# Tuning a minibinder against a bacterial Fe-S cluster protein

The target is a bacterial Fe-S cluster protein: MDIYKEEVMDHSEHPRNQGSFDNVLIKDGQVGQILEGRDSNVSCGDMVQFQLRVEDGKIVEVKWKGVGCAIATASASKLSEYLKGQALEDVREMSEEEMVEKGIGFSVNPGREKCLMLPVKVVRKILES

The starting minibinder is: SELERLYREQLRLLEMNMRRVMRREGQAGSPKGEALIRKYRRAFAEVKEEVRAAGLSPEESEQAFMDAIFAFMQAFKEELAQ

The predicted pose of the binder on its target:
Amino acid sequence: MDIYKEEVMDHSEHPRNQGSFDNVLIKDGQVGQILEGRDSNVSCGDMVQFQLRVEDGKIVEVKWKGVGCAIATASASKLSEYLKGQALEDVREMSEEEMVEKGIGFSVNPGREKCLMLPVKVVRKILES
Amino acid sequence: SELERLYREQLRLLEMNMRRVMRREGQAGSPKGEALIRKYRRAFAEVKEEVRAAGLSPEESEQAFMDAIFAFMQAFKEELAQ
């Protein structure tokens, strides 16, 4: 049995950290900066938005929204779990390959690679500003 | 125009996802699903006209379309399941 298949199905059917930061949560006592980015792959029908809440150079909370295929959903869910707790600068220095290896932890055939990579590209877009 | 190009790209993405949901629910081509697709295509065209009338920047326009897609997909899934 392919253990990565079970994990991918779990994250696609029960995505973690899906949602967005509510404006009401930005009141007094909500500290840190929210970094936001989004991108789409129109040919595949995927769209992903990530929001990173950063306090003292550390990603303390992650929220994301998306529409698209199961692979893109699982990728975003896995990456969101990995990013929580990471130092912002460490993630900024990571290659896409390192993010996939450490954050996503599964691979796909070449026809699905764009689905897998979209969340990674969104996070890099956020951090390259 | 850049607004029209962005609109067409986002509309295609919206429709692709509605059809993806229909397939998952065993309703590909169903009269109910097709009627809902037409409903949300019309609603999305109204979002474009609101964005145009408000004179939003390209970034603001993209955000408005994204927010509409997220909302419409949630409503579409709920209505299709009924």

All structures and outcomes described here are computed rather than measured, and real binding may differ.

## Step 1: N17L/Q63E

Our model suggests that N17L/Q63E hinders recognition of the target. In the binder's first helix, Asn17 hydrogen-bonds to the backbone of target Gly45 and Gly68; leucine cannot, and keeps only the contact with target Val67. In the third helix, Glu63 replaces a hydrogen bond to target Arg38 with salt bridges to that residue and target Lys125.

The lost backbone bonds may outweigh the new charge pairs, though the swaps are not tested separately. The starting design remains the template, the best design so far, on which the next swap is made.

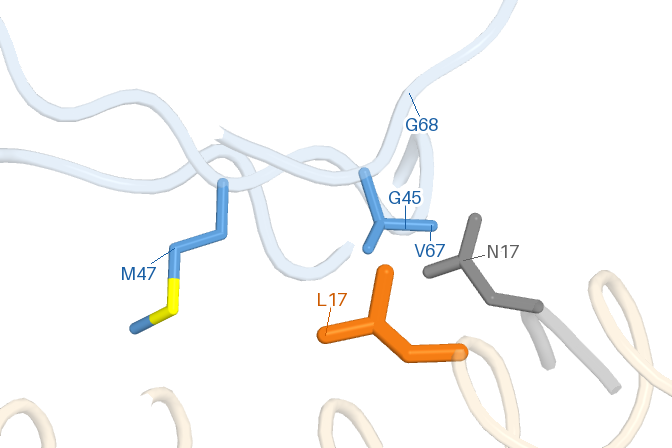
N17L near target Gly45, Val67 and Gly68, with the old side chain in gray, the new one in orange and target residues in blue. Throughout, dashed lines are the polar contacts of just the one model drawn; a bond that most other predictions lack is treated as absent in the text.

## Step 2: D67E

D67E appears to have little effect on predicted binding. Binder Asp67, in helix 3, has no stable partner, while the longer glutamate reaches target Lys65 to form a salt bridge. Binder Gln63 meanwhile loses its hydrogen bond to target Arg38, so gain and loss may cancel. The template is unchanged.

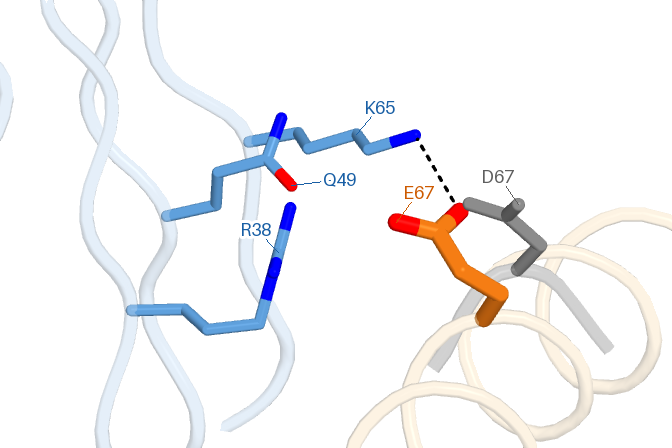
D67E beside target Arg38, Gln49 and Lys65.

## Step 3: R20I

R20I is predicted to render the binder far less potent than the template. From helix 1, Arg20 hydrogen-bonds to the backbone of target Cys44 and Gly45 and rests against target Gly68. With isoleucine, the binder cannot be placed reliably on the target. A short, nonpolar side chain offers neither arginine's reach nor its hydrogen-bond donors, which probably explains the loss. Arg20 stays.

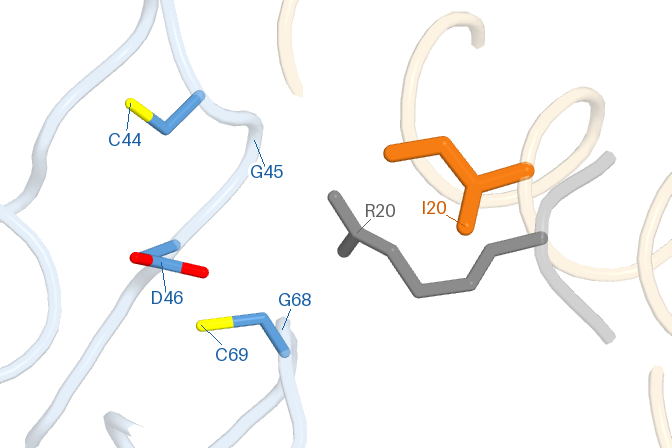
R20I with target Cys44, Gly45, Asp46 and Gly68.

## Step 4: E9I

Our model suggests that E9I leaves recognition about the same. Glutamate and isoleucine at this helix 1 position both lie against target Val42, so the contact seems not to need a charge or to profit from a greasier side chain. The swap is not kept.

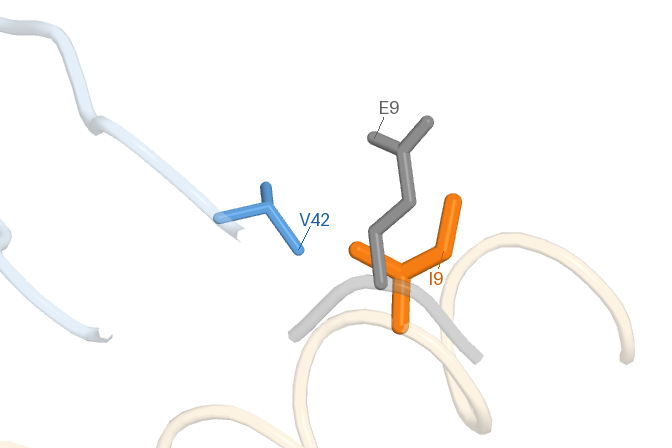
E9I next to target Val42.

## Step 5: L13T

L13T appears to make little difference to computed binding. Binder Leu13, in helix 1, touches target Gly45 and Met47, whereas the smaller threonine reaches only Gly45. The lost contact may be dispensable because binder helix 3 also covers that methionine. The template retains leucine.

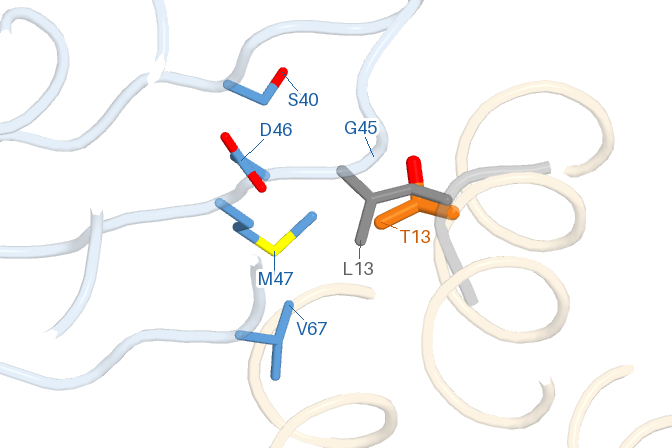
L13T among target Ser40, Gly45, Met47 and Val67.

## Step 6: F70V

F70V is expected to make the binder more potent than the template. In helix 3, Phe70 spreads over target Met47, Lys65 and Gly66, of which valine touches only Gly66. Polar contacts appear elsewhere on the helix: binder Glu59 makes a backbone hydrogen bond to target Arg38, binder Glu62 forms a salt bridge with the same arginine, and binder Gln63 hydrogen-bonds to target Gln49.

The smaller side chain may let the helix settle differently, repaying both the reduced packing and a bond lost between binder Arg20 and target Gly45. This design becomes the template.

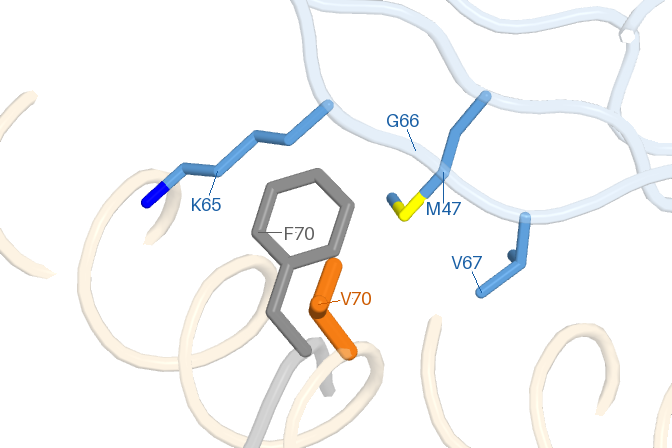
F70V facing target Met47, Lys65 and Gly66.

## Step 7: N17Q/D67I

Our model suggests that N17Q/D67I severely hinders recognition. In the template, binder Asn17 bonds to the backbone of target Gly45 and Gly68, and binder Asp67 now pairs with target Lys65. The variant has no dependable bound arrangement. Glutamine may carry its amide too far for those bonds, and isoleucine cannot form a salt bridge, but neither swap can be blamed alone. Both are dropped.

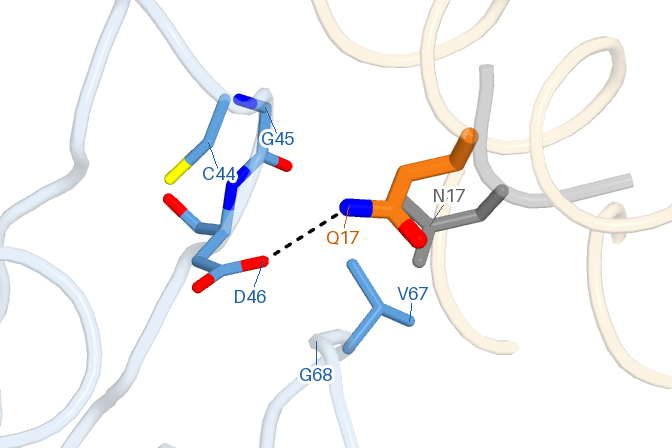
N17Q near target Gly45, Val67 and Gly68.

## Step 8: E59Y/I69H

E59Y/I69H appears to impair predicted binding greatly. Both sites are in binder helix 3, where Glu59 makes its backbone bond to target Arg38 and Ile69 nestles against target Met47 and Val67. After the swaps, the complex is too uncertain for contacts to be read. Polar histidine may suit that hydrophobic patch poorly, or bulky tyrosine may disturb the fit. Neither is carried forward.

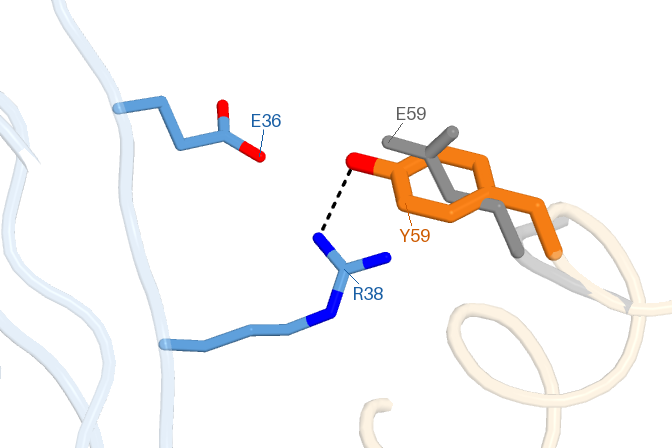
E59Y beside target Glu36 and Arg38.

## Step 9: Q63N/V70F

Q63N/V70F is predicted to yield a more potent binder than the template. Binder Gln63 hydrogen-bonds to target Arg38 and Gln49, while the shorter Asn63 makes a backbone hydrogen bond to Arg38. The restored Phe70 covers target Met47, Lys65, Gly66 and now Gln49 too. Binder Glu59 and Glu62 release target Arg38, binder Asp67 pairs with it instead, and binder Met66 trades target Val48 for Asp39.

This becomes the template. It differs from the starting design only by Q63N, so asparagine is favored when Phe70 is present. Whether valine would do as well alongside Asn63 is untested.

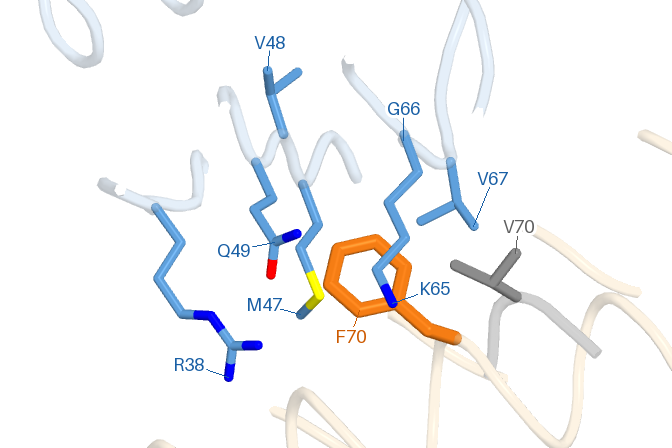
V70F against target Met47, Gln49, Lys65 and Gly66.

## Step 10: Q74R

Our model suggests that Q74R does not appreciably affect recognition. Neither glutamine nor arginine at this helix 3 position makes a lasting contact with the target, so the added charge seems to have nothing to work with. The template keeps Gln74.

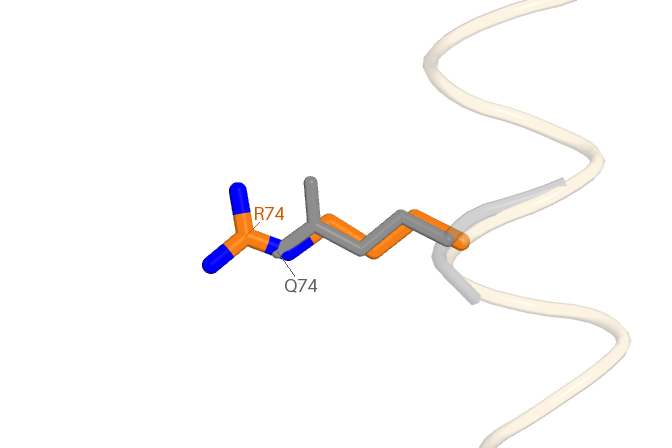
Q74R, with no target residue close enough to be drawn.

## Step 11: Q10Y

Q10Y appears to improve modelled binding. Binder Gln10, in helix 1, only grazes target Ser40, Val42 and Met47. Tyrosine both leans on that serine and hydrogen-bonds to it. A rigid ring tipped with a hydroxyl plausibly spans a gap that flexible glutamine fills only loosely. Tyr10 joins Asn63 in the template.

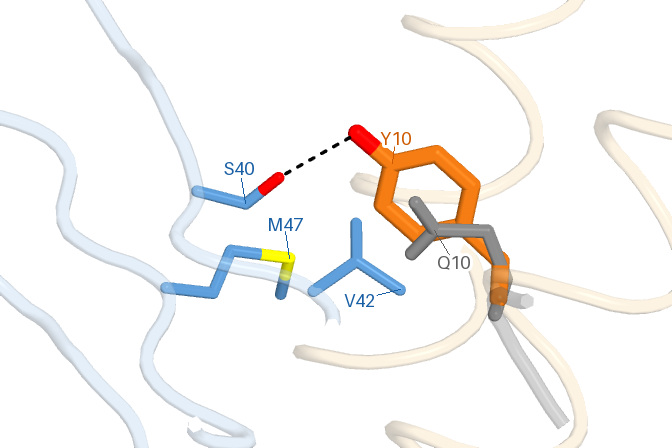
Q10Y with target Ser40, Val42 and Met47.

## Step 12: F70Y

F70Y is expected to leave the binder less potent than the template. Tyrosine preserves phenylalanine's contacts with target Met47, Lys65 and Gly66 but loses target Gln49. Its hydroxyl finds no hydrogen-bond partner on the target and may nudge the ring out of place. Phe70 stays.

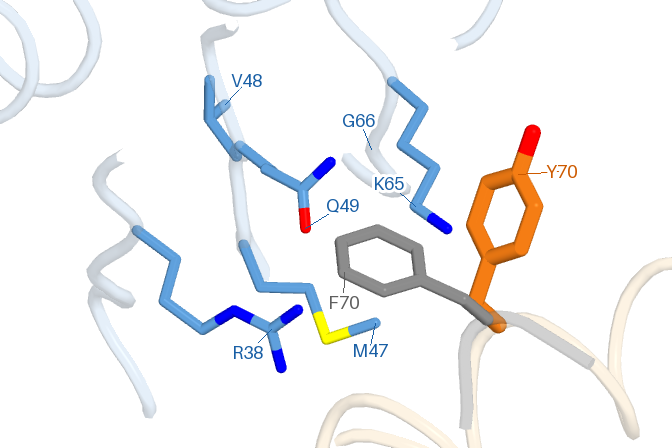
F70Y near target Met47, Gln49, Lys65 and Gly66.

## Step 13: N63D

Our model suggests that N63D leaves recognition essentially unchanged. Aspartate keeps the backbone hydrogen bond to target Arg38 and adds a salt bridge to it. Since aspartate and asparagine are similar in size, a short side chain may matter more here than charge, especially as binder Asp67 already pairs with that arginine. The template retains Asn63.

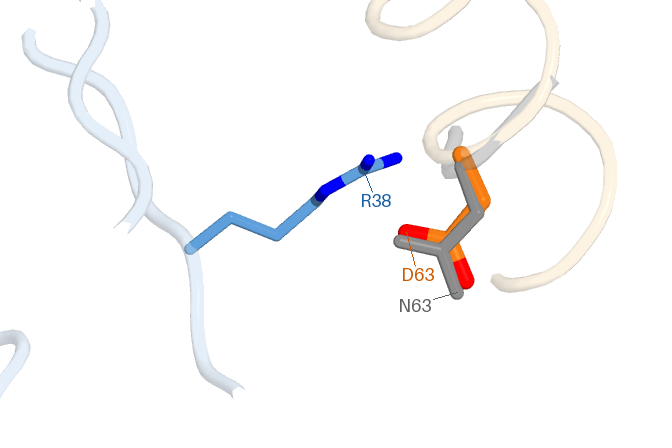
N63D next to target Arg38.

## Step 14: D67F

D67F appears to weaken predicted binding. The salt bridge from binder Asp67 to target Arg38 gives way to simple packing by the ring, and binder Asn63 loses its backbone bond to the same arginine. A new salt bridge between binder Arg20 and target Asp46 does not seem to make up for these losses. The swap is discarded.

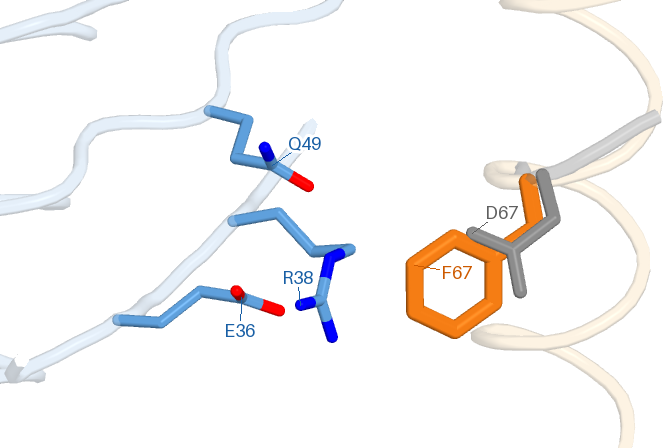
D67F among target Glu36, Arg38 and Gln49.

## Step 15: F70L

F70L is predicted to render the binder far less potent than the template. Like tyrosine, leucine holds on to target Met47, Lys65 and Gly66 but loses target Gln49, although that alone does not explain why it fares so much worse. Valine also lacks this contact in step 6, but there binder Gln63 engages target Gln49, so the preference at position 70 may depend on its neighbors. The template is unchanged.

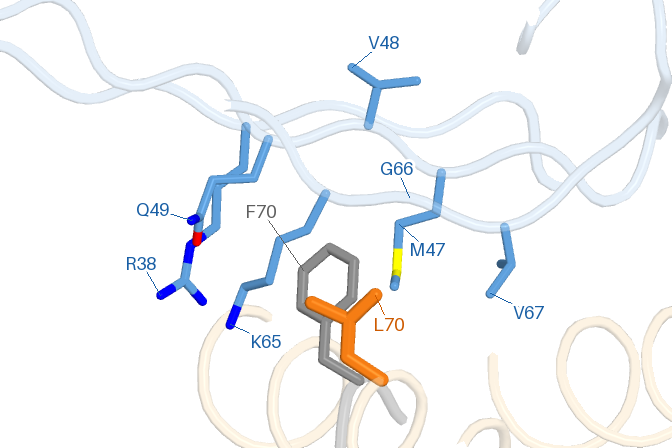
F70L facing target Met47, Gln49, Lys65 and Gly66.

## Step 16: D67E

Our model suggests that D67E, made on the current template, hinders recognition. Glutamate keeps the salt bridge to target Arg38 and adds one to target Lys65, but it also approaches the negative charge of target Glu36, and binder Asn63 loses its backbone bond. Repulsion and that lost bond may explain why a swap that is neutral in step 2 is costly here. Asp67 stays.

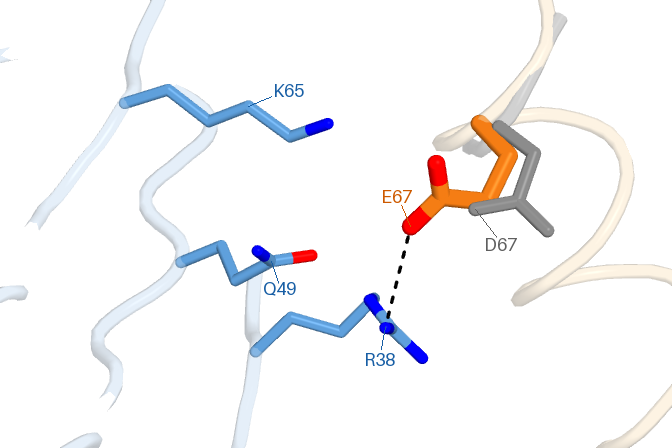
D67E with target Arg38, Gln49 and Lys65.

## Step 17: E9Q

E9Q appears to have no real effect on computed binding. Glutamine rests on target Val42 just as glutamate does. Together with the isoleucine of step 4, this suggests that binder position 9 accepts charged, polar and nonpolar side chains alike. The template keeps Glu9.

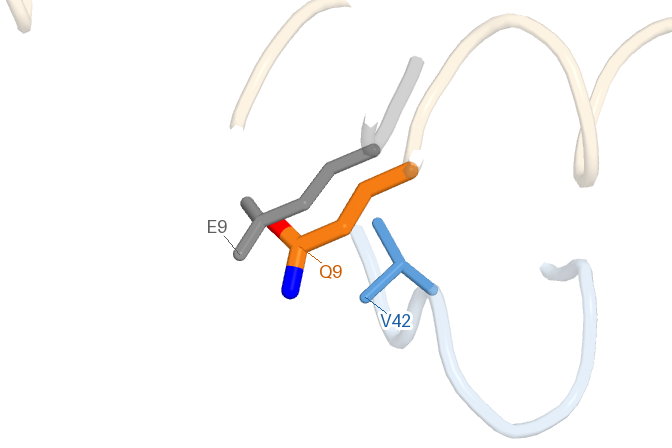
E9Q beside target Val42.

## Step 18: Y10T

Y10T is expected to make the binder less potent than the template. Tyrosine's packing and hydrogen bond with target Ser40 both vanish, and threonine finds no lasting partner. It too has a hydroxyl, but presumably holds it too close to the helix to reach the serine. Tyr10 is retained.

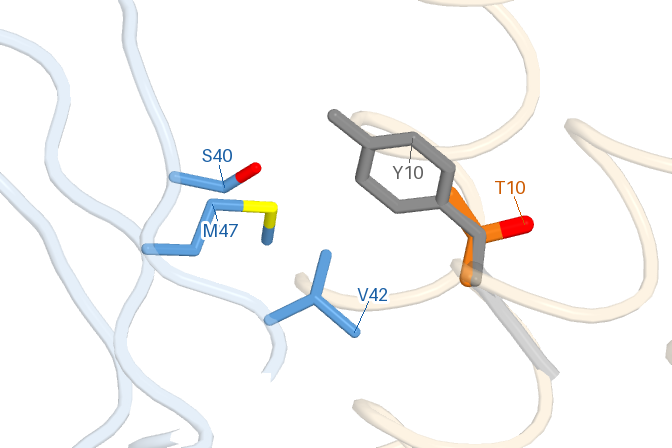
Y10T near target Ser40, Val42 and Met47.

## Step 19: Y10I/M16Y

Our model suggests that Y10I/M16Y strongly hinders recognition. Binder Ile10 gives up target Ser40 and merely brushes target Met47. Further along helix 1, Tyr16 touches target Cys44 and Gly45, where methionine touches only the glycine. Binder Glu9 and Leu13 also lose target Val42, and binder Asn17 loses its bond to target Gly68. These scattered losses suggest a shifted helix, which either swap could cause. Neither is kept.

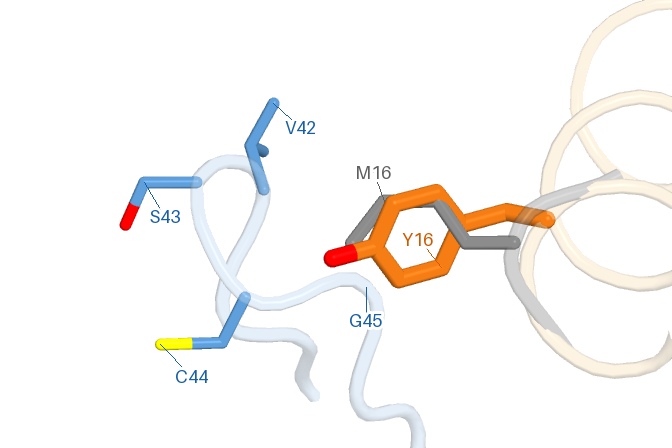
M16Y alongside target Val42, Ser43, Cys44 and Gly45.

## The final design and what the target favors

The best design is the template from step 11, which carries Q10Y/Q63N: SELERLYREYLRLLEMNMRRVMRREGQAGSPKGEALIRKYRRAFAEVKEEVRAAGLSPEESENAFMDAIFAFMQAFKEELAQ

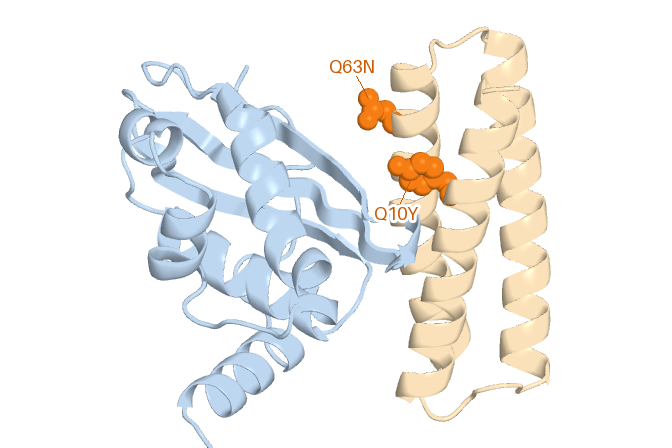
The whole final complex, with the target in pale blue, the binder in pale orange and the side chains that differ from the start as orange spheres.

This design is predicted to bind far better than the starting one, through a confidently modelled interface.

On binder helix 1, the predictions favor hydrogen bonding at a suitable reach: Asn17 and Arg20 for the backbone of target Cys44, Gly45 and Gly68, and Tyr10 for target Ser40. They argue against shortening positions 10 and 20, and both designs that replace Asn17 fare worse, though each carries a second swap. Binder positions 9 and 13 tolerate the changes tried.

On helix 3, they favor a short asparagine or aspartate at 63 and aspartate at 67, both engaging target Arg38. The binder's hydrophobic Met66, Ile69, Phe70 and Met73 cover the surface around target Met47 and Val67. Valine at binder position 70 helps alongside Gln63, but with Asn63 the predictions prefer phenylalanine to tyrosine and especially to leucine. In that setting they also disfavor larger side chains at binder position 67. Extra salt bridges bring no predicted gain by themselves, and are best avoided where they cost a backbone hydrogen bond.